Biochemist: How does a small helical protein grip a surface where arginines and a lysine lie among acidic side chains and aromatic rings? Water already suits those charges, so a partner has to compensate for displacing it. Our target is a VapC9 PIN-like domain-containing protein from Thermoproteaceae.

The target sequence: MRRRARKRWGSLDVELSPDSPANYPCLYVDAFSVAGALSDREELFRGLAESGLDATLVIDAWEEAHLPLARRYLELCAKWGLKCVLSERRPAEEYAVELACRDGCAVVTRDYDALRRALELNCNAPVLLFRGGRTYRARALGRS

The starting minibinder, 86 residues long: MSEEERQRQKVLENIKKFRKKLDKYLKRKGEYNKKQLIKISHSMKRQLKQIQYKFDDIEENFPEKEQNKLYETFNQLREQVKQLLQ

Structural biologist: Nothing here comes from an assay, as the structures and all effects on binding are a model's predictions. The binder meets the site with its second and third helices.

Biochemist: The first variant is D56V/E59H/R78F. What do the original residues do?

Structural biologist: The binder's Asp56 forms a salt bridge with the target's Arg131, Glu59 pairs with both Lys7 and Arg131, and Arg78 lies against Trp9. The variant is predicted to impair binding severely, and no reliable complex emerges. Removing acids from a basic patch is a plausible cause, though the changes can't be judged separately.

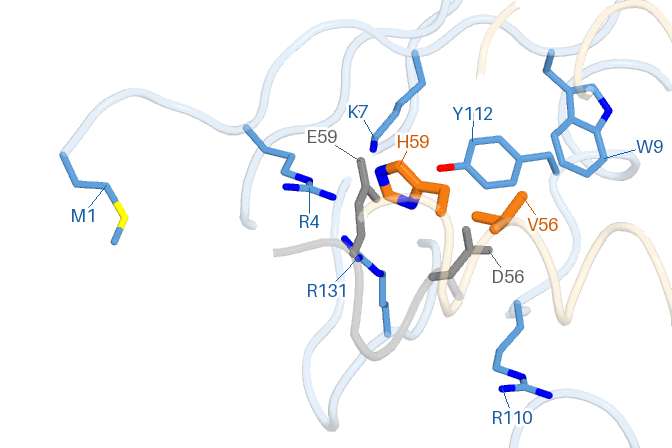
D56V and E59H are shown near the target's Lys7, Arg110 and Arg131, with old side chains gray, new ones orange and target residues blue. These views use one predicted model apiece and draw its polar contacts as dashes; the text follows the consensus of the predictions, so the two can differ.

Biochemist: Back to the start, then, for E60D/Y71K/R78K?

Structural biologist: Besides Arg78 on Trp9, this involves the binder's Glu60, which grazes the target's Met1, and Tyr71, which rests against Lys7 and hydrogen-bonds to Arg131. The modelled interaction gets much weaker, with no dependable placement. I suspect Lys71, which puts positive charge beside basic target residues.

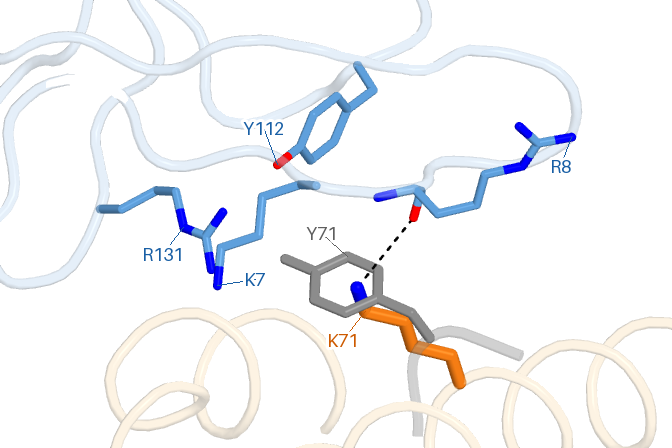
Y71K is shown with the target's Lys7, Arg8, Tyr112 and Arg131.

Biochemist: What about K24D/Q36E/H42R?

Structural biologist: The binder's Lys24, in helix 1, and Gln36, in helix 2, have no lasting hold on the target, while His42 brushes its Trp62 and Glu63. This variant is predicted to improve binding and becomes the working design. Asp24 and Glu36 still make no regular contact, and Arg42 only skims the same neighbors. A more negative binder may suit this arginine-rich site, but the contacts at these positions don't explain the gain.

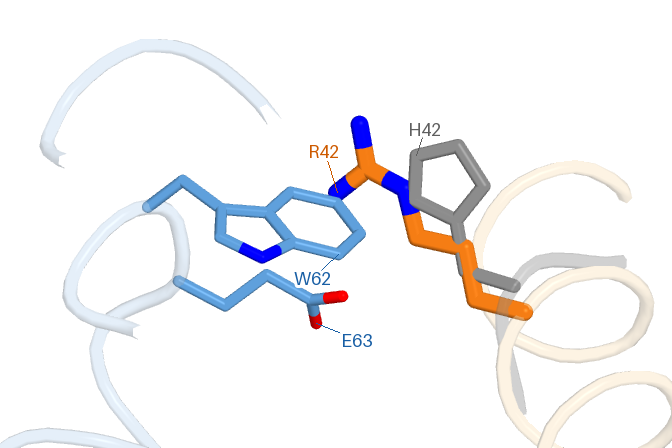
H42R is shown beside the target's Trp62 and Glu63.

Biochemist: On that background, how does K49E/Q67K/Y71K fare?

Structural biologist: The binder's Lys49 forms salt bridges with the target's Glu93, Asp111 and Asp113. Gln67 just reaches Lys7, and Tyr71 now hydrogen-bonds to Tyr112 as well as Arg131. Predicted binding suffers badly, and the binder has no convincing position. Repulsion is likely, since an acid is put among acids and lysines near the target's Lys7.

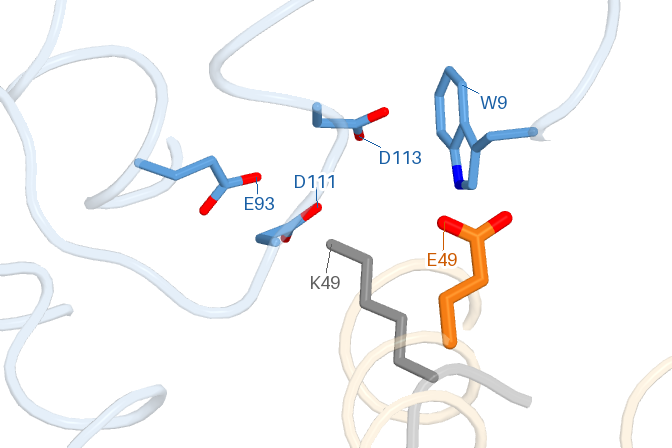
K49E is shown with the target's Glu93, Asp111 and Asp113.

Biochemist: And D56N/Y71L/R78Q, where all the replacements are uncharged?

Structural biologist: These alter the binder's contacts with Arg131 through Asp56, with Lys7, Tyr112 and Arg131 through Tyr71, and with Trp9 through Arg78. The modelled interaction is far weaker, leaving the arrangement uncertain. Asparagine cannot form a salt bridge and leucine has neither ring nor hydroxyl, so the hold on Arg131 may fail from both sides.

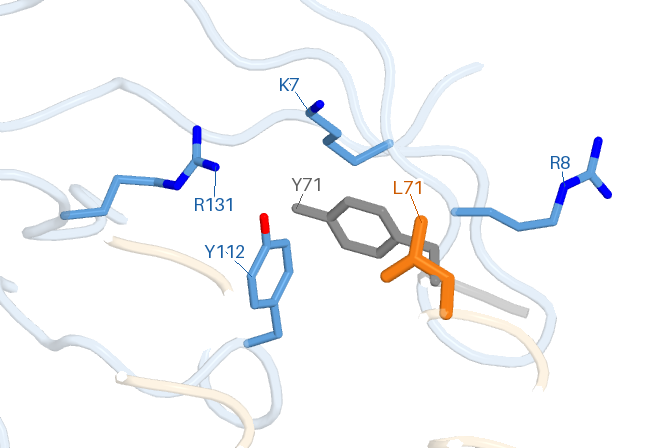
Y71L is shown among the target's Lys7, Arg8, Tyr112 and Arg131.

Biochemist: What does Q9K do?

Structural biologist: The binder's Gln9 sits in helix 1, clear of the target. Predicted binding is essentially unchanged, so the working design stays. Lys9 is also out of reach. The hydrogen bond from the binder's Tyr71 to the target's Tyr112 disappears, which suggests that this bond alone matters little.

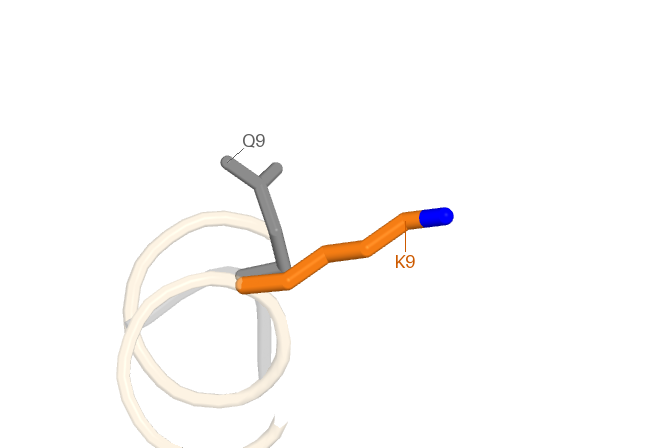
Q9K is shown with no target residue near enough to draw.

Biochemist: Next comes Q52V/E60Q/R78V.

Structural biologist: The binder's Gln52 lightly touches the target's Trp9 and Tyr112, Glu60 pairs with Arg2 in the working design, and Arg78 leans on Trp9. The variant is predicted to impair binding. Both valines meet Trp9, and the binder's Tyr53 gains contact and a hydrogen bond with Asp111, but Gln60 lets go of the target. Perhaps the new contacts don't make up for the lost charge pair, or valine's poor fit in helices costs something.

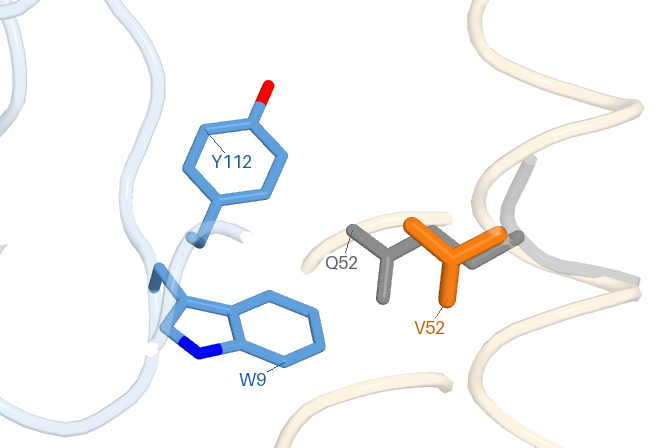
Q52V is shown beside the target's Trp9 and Tyr112.

Biochemist: What happens with E60D alone?

Structural biologist: It shortens the binder side chain that pairs with the target's Arg2. The modelled interaction holds about steady, and the change isn't kept. Asp60 hydrogen-bonds to the backbone of Met1 instead, so that particular salt bridge seems replaceable. This also points to the other changes as the trouble in E60D/Y71K/R78K.

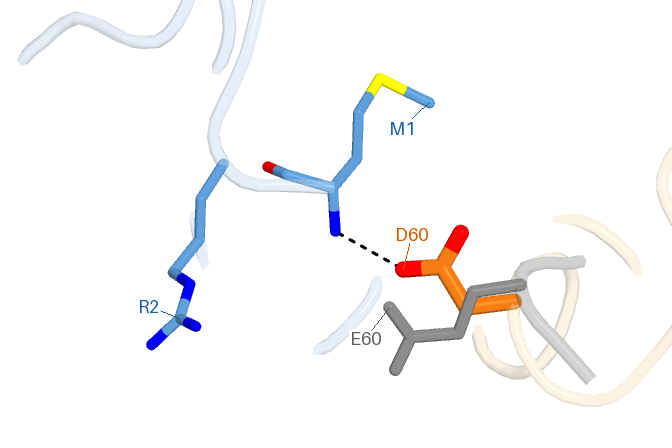
E60D is shown with the target's Met1 and Arg2.

Biochemist: And the opposite swap elsewhere, D56E?

Structural biologist: The binder's Asp56 lies against the target's Arg131 and forms a salt bridge with it. With the longer acid, the modelled interaction gets weaker. Glu56 still touches Arg131, but the salt bridge is gone. It contacts and hydrogen-bonds to Tyr112, while the binder's Tyr71 loses its own bond there. The extra methylene probably carries the carboxylate out of position, so reach appears to matter along with charge.

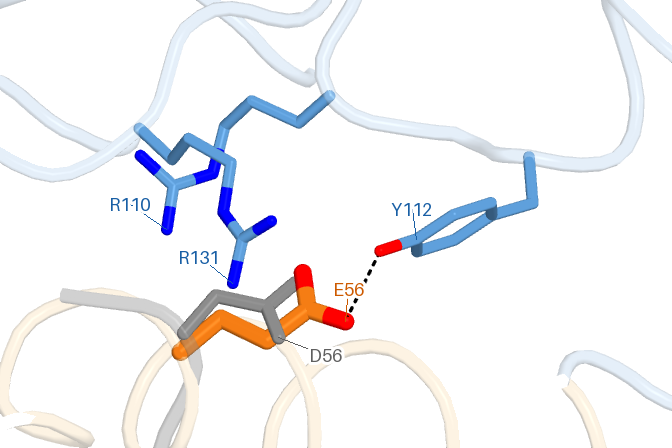
D56E is shown with the target's Arg110, Tyr112 and Arg131.

Biochemist: How about R42F/E59R/Y71R?

Structural biologist: The binder's Arg42 only skims Trp62 and Glu63, whereas Glu59 and Tyr71 both engage the target's Lys7 and Arg131. This is predicted to impair binding greatly, and the model finds no trustworthy way to dock it. The new arginines would crowd positive charge into an already basic patch, which is my best guess at the cause.

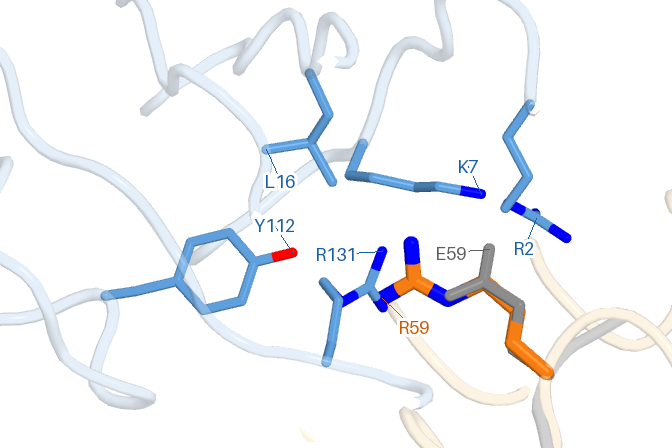
E59R is shown near the target's Arg2, Lys7 and Arg131, with the variant laid onto the earlier design's pose.

Biochemist: D57N keeps nearly the same shape. What does it do?

Structural biologist: The binder's Asp57 makes a salt bridge with the target's Arg110 and a hydrogen bond to the backbone of Gly132. The modelled interaction gets much weaker, and no well-defined complex remains. Here a lone change is responsible. An amide could still hydrogen-bond, so the negative charge beside Arg110 is probably what counts.

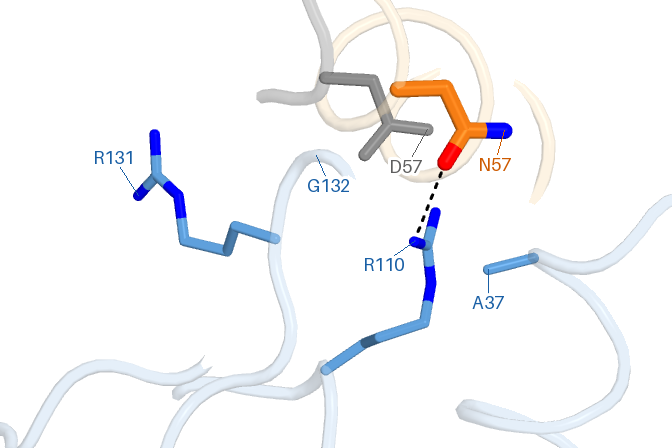
D57N is shown with the target's Arg110, Arg131 and Gly132.

Biochemist: Then there is R46L/E60Y/N75S.

Structural biologist: The binder's Arg46 pairs with the target's Glu63, and Glu60 with Arg2. Asn75 touches Trp9 and hydrogen-bonds to the backbone of Arg8 and Gly10. Predicted binding falls sharply. Leu46 loses touch with the target, Tyr60 settles against Met1, and Ser75 hardly reaches Gly10. The bond from Tyr71 to Tyr112 goes too. Losing polar links across so much of the interface probably adds up, though I can't apportion the cost.

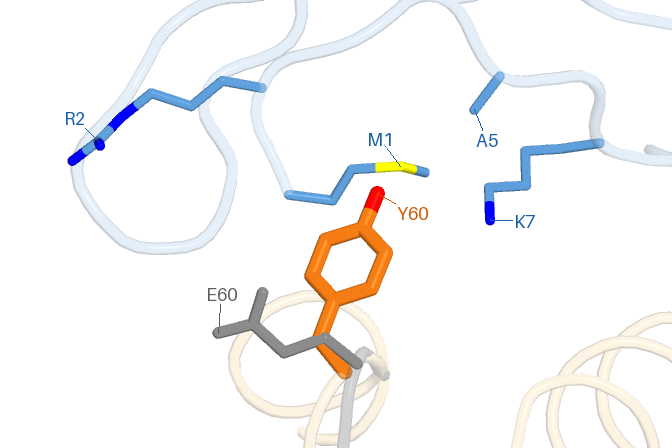
E60Y is shown near the target's Met1, Arg2 and Lys7.

Biochemist: What follows from F55Y?

Structural biologist: The binder's Phe55 is in helix 2 and makes no persistent contact with the target. The modelled interaction gets stronger, and this becomes the working design. Tyr55 doesn't engage the target either, but the binder's Asp57 now nestles against Gly132, and Tyr71 against Tyr112. The effect looks indirect, perhaps a small adjustment in how the helices sit together.

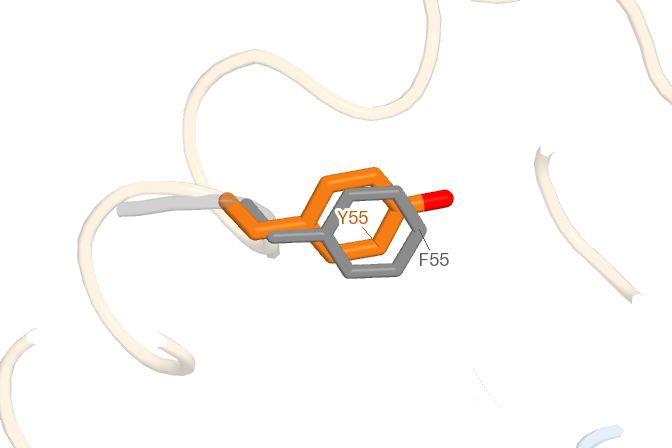
F55Y is shown with no target residue close enough to appear.

Biochemist: With Tyr55 in place, what about K49I/E59P/R78K?

Structural biologist: The binder's Lys49 serves the target's acidic cluster, Glu59 pairs with Lys7 and Arg131, and Arg78 contacts Trp9. The variant is predicted to impair binding heavily, with no credible bound arrangement. Isoleucine and proline cannot maintain those salt bridges, and proline may also distort helix 2.

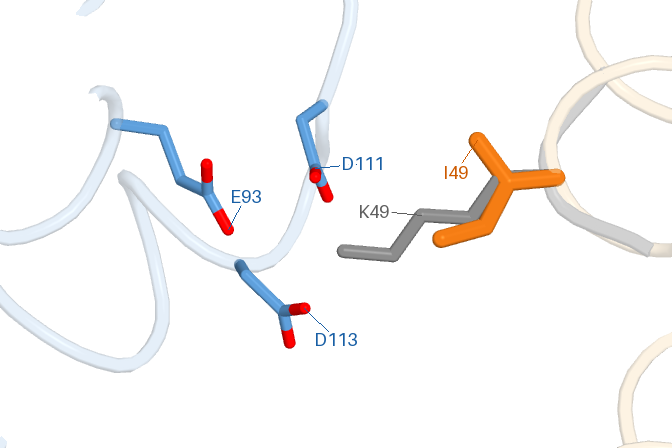
K49I is shown by the target's Glu93, Asp111 and Asp113, with the variant superimposed on the earlier design's pose.

Biochemist: And L26N/Q50E/N61L?

Structural biologist: None of the binder's Leu26, in helix 1, or Gln50 and Asn61, in helix 2, keeps up a contact with the target. The modelled interaction is about the same, and the changes are set aside. The replacements stay off the target as well. Evidently adding an acid doesn't automatically help, unless its companions mask a gain.

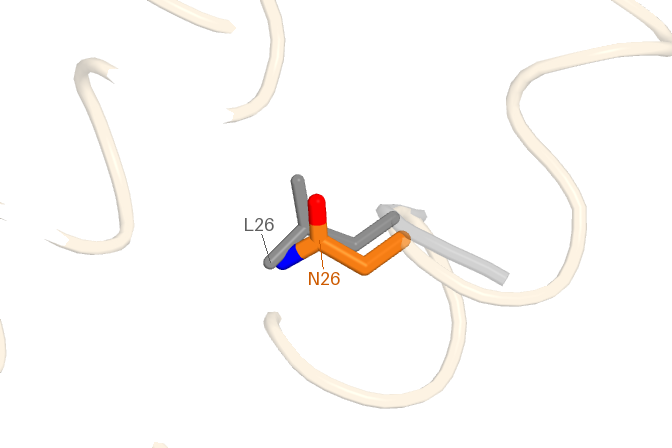
L26N is shown without target residues, as none lies close enough.

Biochemist: What does the charge reversal E4K do?

Structural biologist: The binder's Glu4 is near the start of helix 1, away from the interface. Predicted binding hardly moves, so the working design stands. Lys4 finds no target partner either. Together with Q9K, this cautions against explaining results by net charge alone.

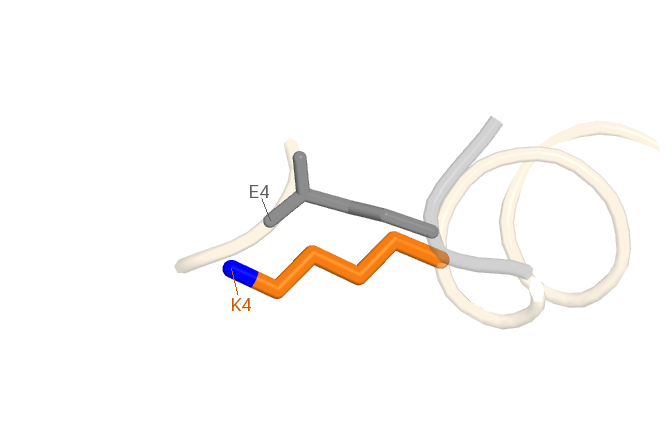
E4K is shown with no target residue in drawing range.

Biochemist: How does K49D/D56N/R78W come out?

Structural biologist: It replaces the binder's partners for the acidic cluster, Arg131 and Trp9, respectively. The modelled interaction gets far weaker, and the binder's position is unresolved. Asp49 would probably repel the target's acids, while Asn56 gives up a salt bridge. Whether tryptophan could suit position 78 by itself remains open.

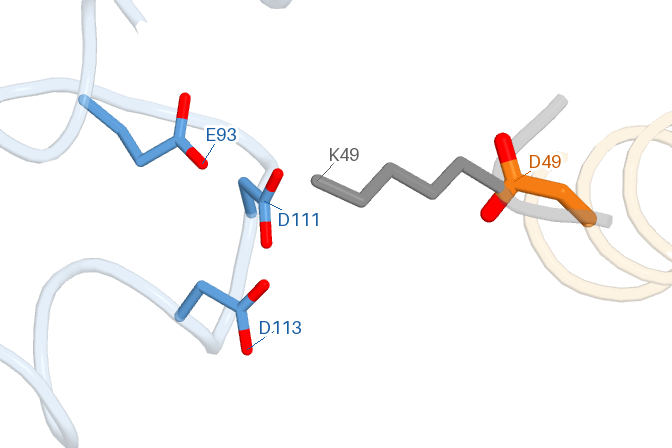
K49D is shown with the target's Glu93, Asp111 and Asp113.

Biochemist: Which design is best overall?

Structural biologist: The one carrying K24D/Q36E/H42R/F55Y. It is predicted to bind far better than the start, with a confidently modelled interface, although none of its changes sits at a main contact.

Its sequence: MSEEERQRQKVLENIKKFRKKLDDYLKRKGEYNKKELIKISRSMKRQLKQIQYKYDDIEENFPEKEQNKLYETFNQLREQVKQLLQ

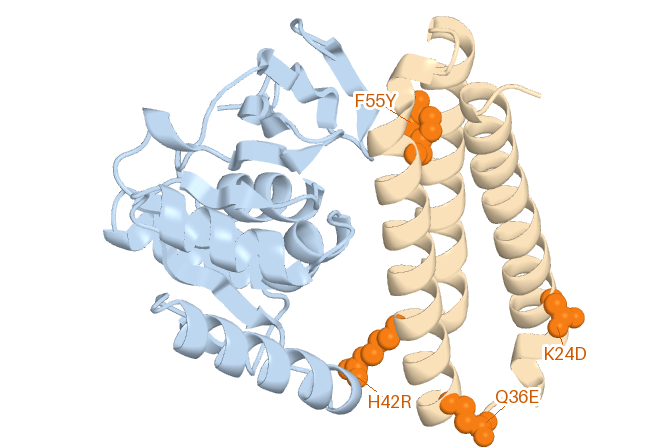
The whole final complex is shown with the target pale blue, the binder pale orange and side chains that differ from the start as orange spheres.

Biochemist: So what does this target want from a binder?

Structural biologist: The predictions favor charges matched patch by patch. On helix 2, that means Arg46 facing the target's Glu63, Lys49 facing Glu93, Asp111 and Asp113, and the acids Asp56, Asp57 and Glu59 facing Arg131, Arg110 and Lys7. The binder's Tyr53 lays its ring against Ser33, Arg110 and Asp111, though no variant tests it. On helix 3, Tyr71 offers a ring and hydroxyl to the patch of Lys7, Tyr112 and Arg131, Asn75 bonds to the target's backbone, and Arg78 rests on Trp9. Tyrosine is favored at 55, apparently indirectly.

The clearest things to avoid are neutralizing Asp57 and lengthening Asp56, since each change is tested alone. The combined variants also argue against an acidic or hydrophobic residue at 49, positive charge at 59 or 71, and trading polar links for nonpolar contact. The predictions leave more freedom in helix 1, and accept either acid at 60.